# Side-chain changes in a nanobody against a YdhG-like protein

A loop proline, surrounded by side chains from the starting nanobody, was the most distinctive residue of the site on this target, a bacterial YdhG-like domain-containing protein. All structures were modeled, and every verdict on binding was a prediction drawn from the modeled interface, not a measurement.

Target sequence: MTNRNPDVDAWFATYENPQKDLVQAVRNVMLAADSRLGEVIKWKAPTFVYKGNVASFFPRATRHVTLMFHTGASLPDPQGIFSGEGETGRSVQIADRADLDAKSEALQGLVRAWIAARDGSN

Starting nanobody: EVQLVESGGGLVQPGGSLTLSCAASGFTSSNAIEAWYRQAPGKKRELVAAIYPDGFILYMDSVKGRFTISRDNAKNSVYLQMNSLRAEDTAVYYCARIELGRRAKYSWGQGTLVTVSS

Computed backbone of the complex, before any changes:
């Protein structure tokens, strides 16, 4: 994938969490949504970016993988995978590989909606 | 203001087919997700299918392989082809348009009833 960043690979090399393999699987689902989606390290965590910060992993979670969508309240969530009720942020929690498979298309929809909103046209 | 008008609902036997249509007018932006939702009695409204501005399509799991969403941009219309209908597909079906920008803006149709009964 051309949108992969070696700094994020380096972060994973030292990352210790029972969910590490699932975090990598979620990362791959997100990057596959659109080649324009990038990734960087921000707040000591992998963060997806496209004309702004899309989402960051919460790396300390051990019972499920958590993605924090910093302005997720502004995104449509047609399949209803967001949790949280704050004015700006939302999160997605993924418990295991089967849960990731069930949510993969919805995650990619969030990325595509973000890109469409930031580009302002099709 | 955005107006969405659904049509094509009705009574059908299990295993049957229906096509729902949604005609949209009054919108100012083509940058939108176009979707079908449904609500069965006593249940929450749920997504059935969506088309994103770039052509990406989502379906709920229980309708995959049986339902097809499509759109005709020249007619400002969205369609839902429903095949192999089951009793659990009985619901009011709503067309939705979700305009994208700083904040998503939802517009809804009035709904069209689909009843699947033998």

That proline, target Pro76, lay against binder Ile33 in CDR1 and Ile98, Leu100 and Ala104 in CDR3. The binder's CDR2 covered a neighboring helix bearing target Glu105 and Arg112. Each mutant was made from and compared with the reference, the best design up to that point.

## Glycine in place of Arg102

With glycine in place of Arg102 in CDR3, the mutant ranked lower than the starting design. Either residue only grazed target Ser74, but binder Leu100 lost its contact with target Ala113, perhaps because glycine loosened the loop. Arginine was retained.

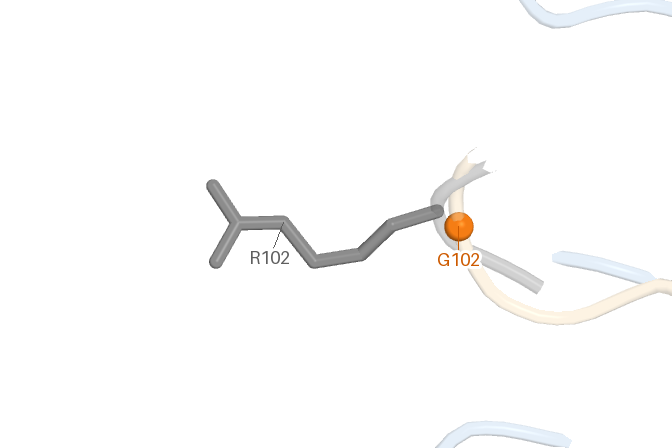
Glycine (orange) in place of binder Arg102 (gray), with no target residue (otherwise blue) near enough to draw. Dashes in these pictures mark polar contacts in a single prediction; only those that persist from model to model count as bonds in the text.

## Tyrosine in place of Phe56

Tyrosine in place of Phe56 in CDR2 ranked far worse. The phenylalanine had rested on target Glu105, Gln108, Gly109 and Arg112. An added hydroxyl may have been awkward to accommodate along this helix, although the mutant gave no reliable complex to inspect.

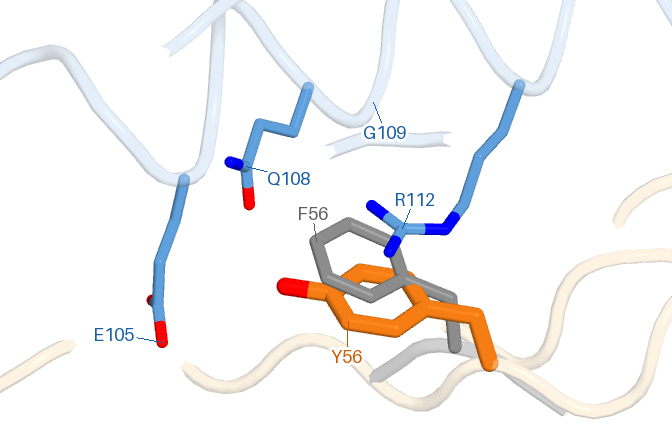
Tyrosine in place of binder Phe56, beside target Glu105, Gln108, Gly109 and Arg112.

## Threonine in place of Arg103

The mutant with threonine in place of Arg103 in CDR3 greatly underperformed in silico. Its placement on the target was uncertain. The arginine had only brushed target Ser74, so the contacts did not explain the loss.

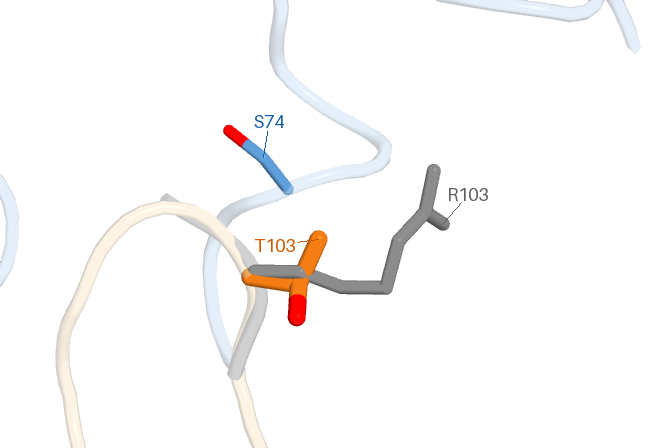
Threonine in place of binder Arg103, near target Ser74.

## Serine in place of Asn31

Serine in place of Asn31 in CDR1 ranked lower. Asparagine had hydrogen-bonded to the backbone of target Ala116, which serine scarcely reached. The shorter side chain probably could not span the gap.

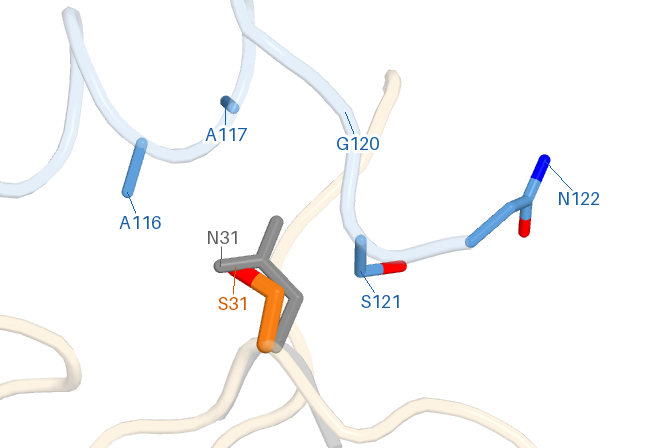
Serine in place of binder Asn31, near target Ala116, Ala117 and Ser121.

## Methionine in place of Leu58

Putting methionine in place of Leu58 in CDR2 left the design ranked far lower. Leucine had fitted against target Gln79 and Glu105, and no dependable arrangement emerged without it. Since methionine is also hydrophobic, leucine's branched shape may have mattered.

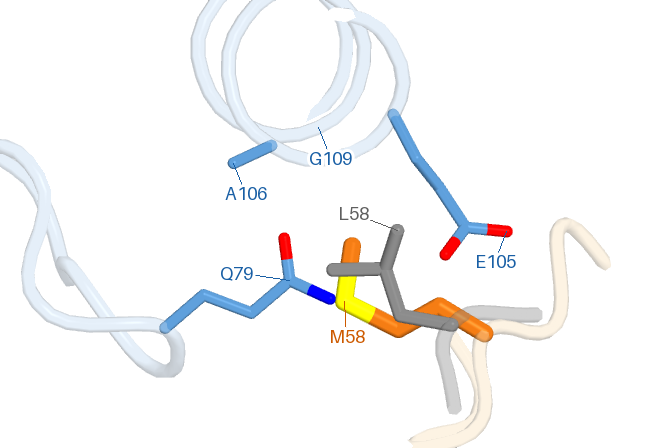
Methionine in place of binder Leu58, beside target Gln79, Glu105 and Ala106.

## Phenylalanine in place of Leu100

Phenylalanine in place of Leu100 in CDR3 outperformed the starting design in silico by a wide margin. The ring kept leucine's contacts with target Pro76, Ala113 and Ala117 and also reached Ala116. Alanines leave a shallow, nonpolar patch on a helix, which a broad ring plausibly covered better.

Elsewhere, binder Ile33 and Tyr37 settled against target Pro78, and Tyr37 hydrogen-bonded to its backbone. Binder Asp54 no longer sat near the like charge of target Asp34. In exchange, binder Phe56 lost target Gln108, and binder Ala104 lost its backbone hydrogen bond to target Ser74. This mutant became the reference.

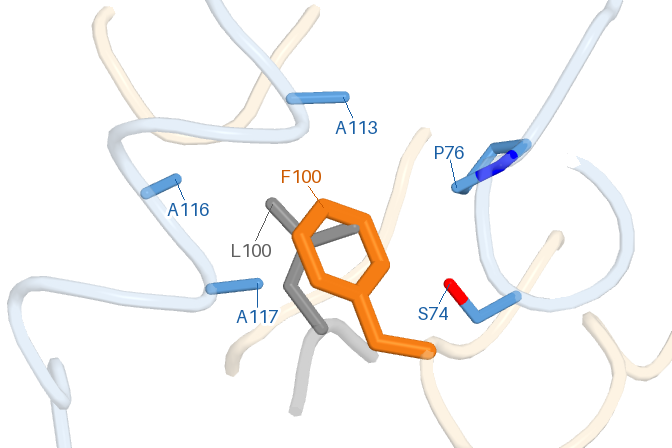
Phenylalanine in place of binder Leu100, among target Pro76, Ala113, Ala116 and Ala117.

## Proline in place of Lys105

Proline in place of Lys105 in CDR3 ranked far below the new reference. Neither residue touched the target consistently. Binder Gly101 gained a backbone hydrogen bond to target Ser74, but binder Tyr106 lost its bond to target Asp77, and binder Met60 left target Gln79. Proline's restricted backbone probably reshaped the loop.

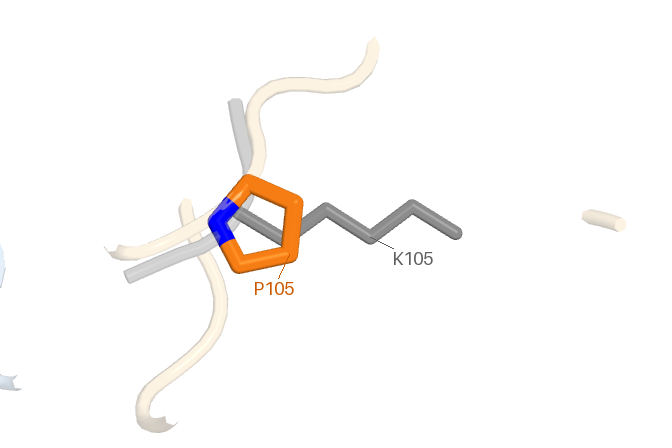
Proline in place of binder Lys105, with no target residue near enough to draw.

## Tryptophan in place of Ile33

With tryptophan in place of Ile33 in CDR1, the design ranked far worse. Isoleucine had nestled against target Pro76 and Pro78. The mutant could not be positioned reliably, suggesting too little room for an indole ring.

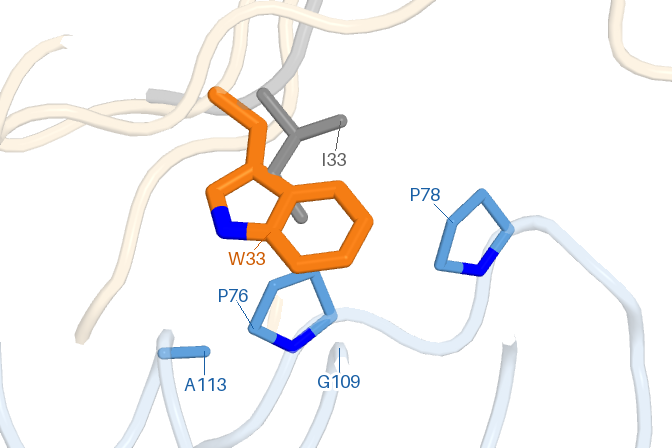
Tryptophan in place of binder Ile33, near target Pro76, Pro78, Gly109 and Ala113.

## Phenylalanine in place of Ile33

Phenylalanine in place of Ile33 underperformed heavily in silico, again without a trustworthy complex. Even this smaller ring apparently could not reproduce the fit of a compact, branched side chain against the target prolines.

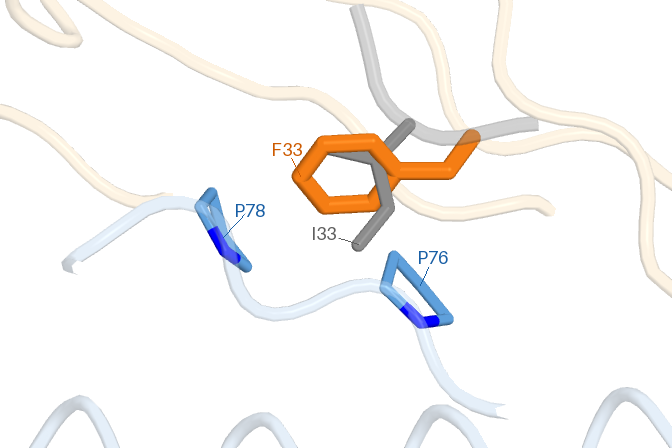
Phenylalanine in place of binder Ile33, beside target Pro76 and Pro78.

## Isoleucine in place of Tyr106

The mutant carrying isoleucine in place of Tyr106 in CDR3 ranked much lower, and its orientation remained unresolved. Tyrosine had hydrogen-bonded to the backbone of target Asp77. Isoleucine's side chain can form no such bond, a likely part of the cost.

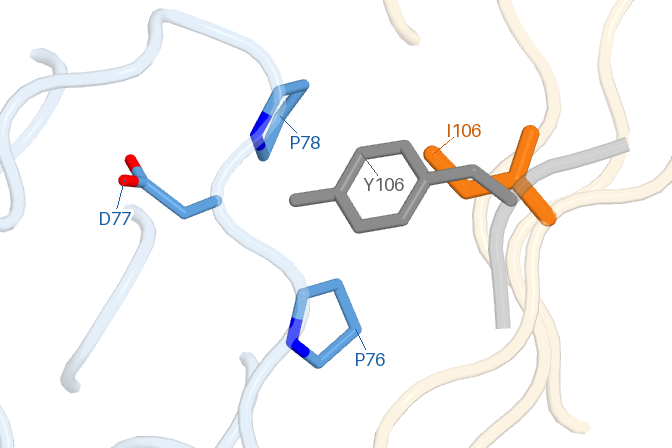
Isoleucine in place of binder Tyr106, beside target Pro76, Asp77 and Pro78.

## Methionine in place of Tyr52

Methionine in place of Tyr52 in CDR2 ranked far worse, yielding no convincing complex. Tyrosine had bridged target Pro78 and Gly109. Glycine leaves the helix backbone exposed, which may have suited a flat ring better than a flexible chain.

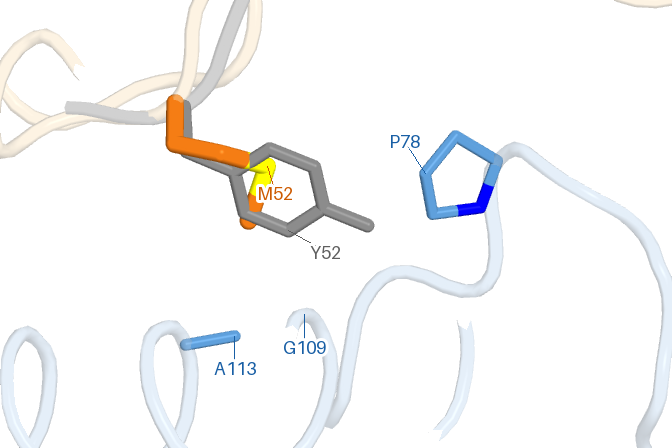
Methionine in place of binder Tyr52, near target Pro78, Gly109 and Ala113.

## Isoleucine in place of Ala50

A much lower ranking followed from isoleucine in place of Ala50 in CDR2. Both residues touched target Pro78, but binder Ile33 and Tyr37 lost their hold on that proline, including the hydrogen bond. The extra bulk seemed to wedge them away, and a new salt bridge from binder Arg103 to target Glu87 did not compensate.

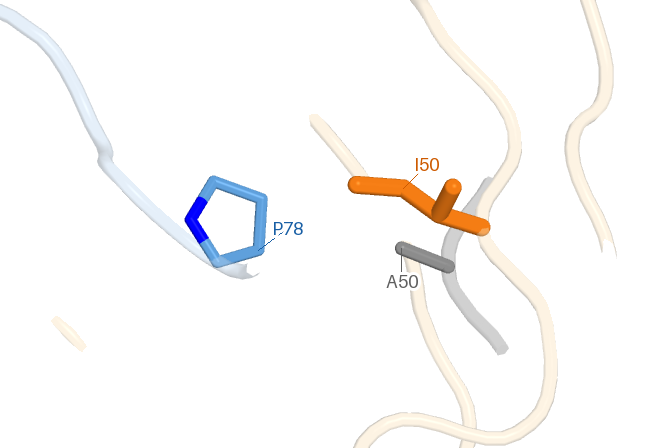
Isoleucine in place of binder Ala50, beside target Pro78.

## Lysine in place of Ile33

Lysine in place of Ile33 greatly underperformed in silico and found no well-defined position. A charge would presumably be costly to bury against target Pro76 and Pro78. Together with the aromatic mutants, this suggested that both isoleucine's shape and its nonpolar character mattered.

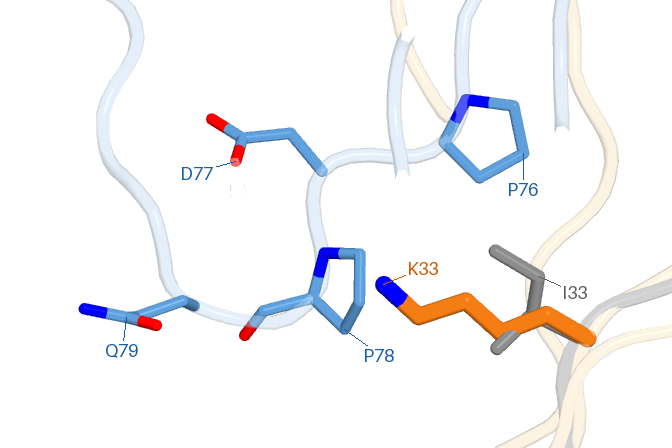
Lysine in place of binder Ile33, overlaid on the earlier design's pose, with target Pro76, Asp77, Pro78 and Gln79.

## Tyrosine in place of Phe56

Tyrosine in place of Phe56, now in the reference containing Phe100, ranked worse. The ring stayed against target Gly109 and Arg112 but traded packing on Glu105 for a hydrogen bond to its backbone. Binder Phe100 meanwhile lost target Ala116. The new bond apparently did not repay the disturbed packing.

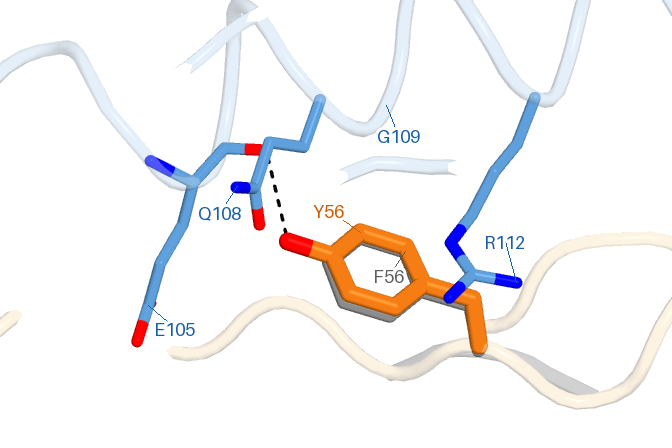
Tyrosine in place of binder Phe56, with target Glu105, Gln108, Gly109 and Arg112.

## Lysine in place of Leu58

With lysine in place of Leu58, the mutant ranked far lower. Leucine had lain against target Glu105 and Ala106. Although lysine could in principle pair with the glutamate, no reliable complex emerged. As with methionine, a long, unbranched chain seemed a poor substitute.

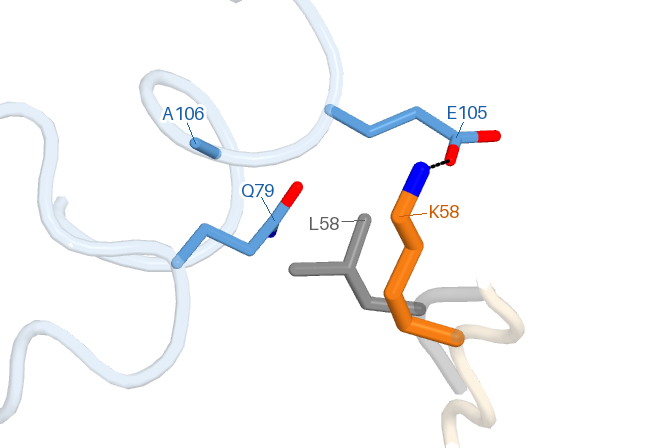
Lysine in place of binder Leu58, near target Gln79, Glu105 and Ala106.

## Proline in place of Asp54

Proline in place of Asp54 in CDR2 ranked much worse. The salt bridge to target Arg112 vanished, and proline made no lasting contact of its own. It may also have strained the turn after binder Pro53. A salt bridge gained between binder Arg103 and target Glu87 did not offset the loss.

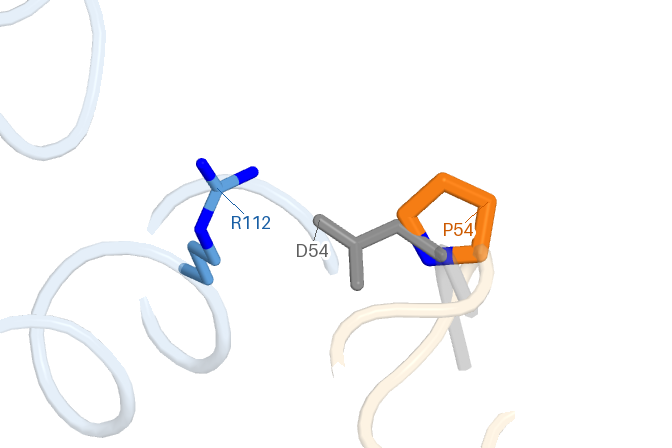
Proline in place of binder Asp54, near target Arg112.

## Glutamine in place of Ser30

Glutamine in place of Ser30 in CDR1 ranked about level with the reference. Neither side chain engaged the target steadily, consistent with a peripheral position. Serine stayed, and Phe100 remained the only change carried forward.

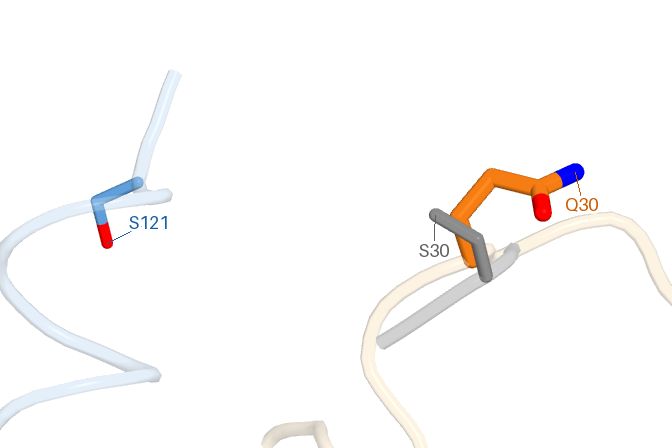
Glutamine in place of binder Ser30, near target Ser121.

## Glycine in place of Arg102

Glycine in place of Arg102, this time alongside Phe100, ranked higher and became the reference. Arginine had only skimmed target Ala73 and Ser74, and glycine skimmed Ser74. Neighboring binder Arg103 gained a hydrogen bond to the backbone of target Glu87, while binder Phe56 and Ala104 lost contact with target Gly109 and Pro76, respectively.

The same change had ranked lower alongside Leu100. Glycine's flexibility may therefore have helped only once phenylalanine anchored the loop.

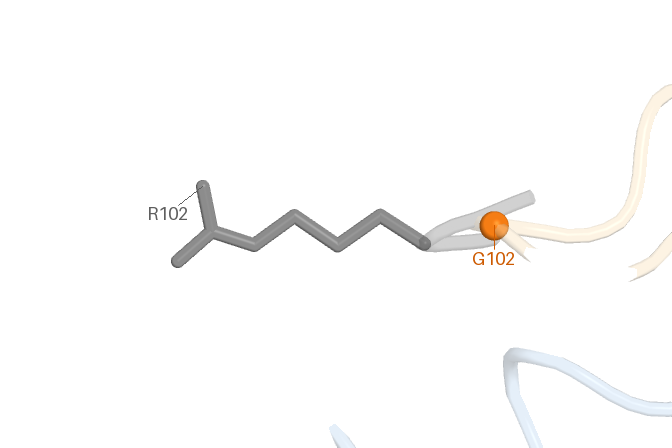
Glycine in place of binder Arg102, with no target residue near enough to draw.

## The resulting nanobody

The best design overall combined phenylalanine in place of Leu100 with glycine in place of Arg102. It ranked far higher than the start, and its interface was predicted with confidence.

Final sequence: EVQLVESGGGLVQPGGSLTLSCAASGFTSSNAIEAWYRQAPGKKRELVAAIYPDGFILYMDSVKGRFTISRDNAKNSVYLQMNSLRAEDTAVYYCARIEFGGRAKYSWGQGTLVTVSS

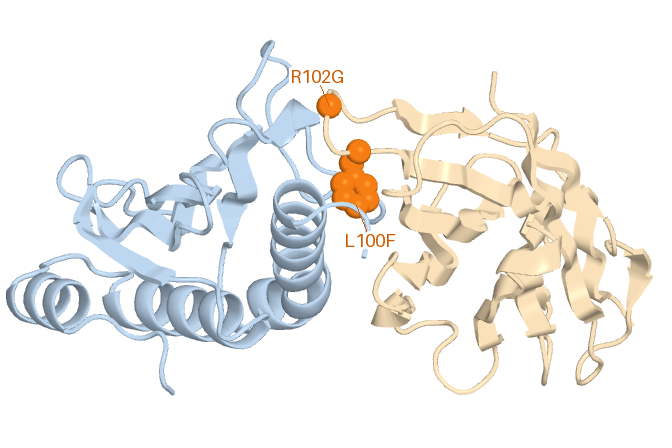
The final complex, with the target pale blue, the binder pale orange, and binder Phe100 and Gly102 as orange spheres.

## What the target wanted from a binder

The predictions favored close nonpolar packing around target Pro76 and Pro78: compact, branched residues at binder positions 33 and 98, a small one at 50, and a phenylalanine at 100 that also covered the helix alanines. Binder Tyr37 and Tyr106 supplied hydrogen bonds to the backbone of the target loop.

Along the target helix, they favored tyrosine at binder position 52, phenylalanine at 56, leucine at 58 and aspartate at 54 opposite target Arg112. Binder Lys64 paired with target Glu105 but was never varied. Asn31 and Arg103 in the binder each outranked the substitute tried, whereas glycine at 102 was preferred only with Phe100.

The changes to avoid, by these predictions, were bulk or charge at binder position 33, bulk at 50, a hydroxyl at 56, flexible chains at 52 or 58, loss of the tyrosine at 106, and proline at 54 or 105.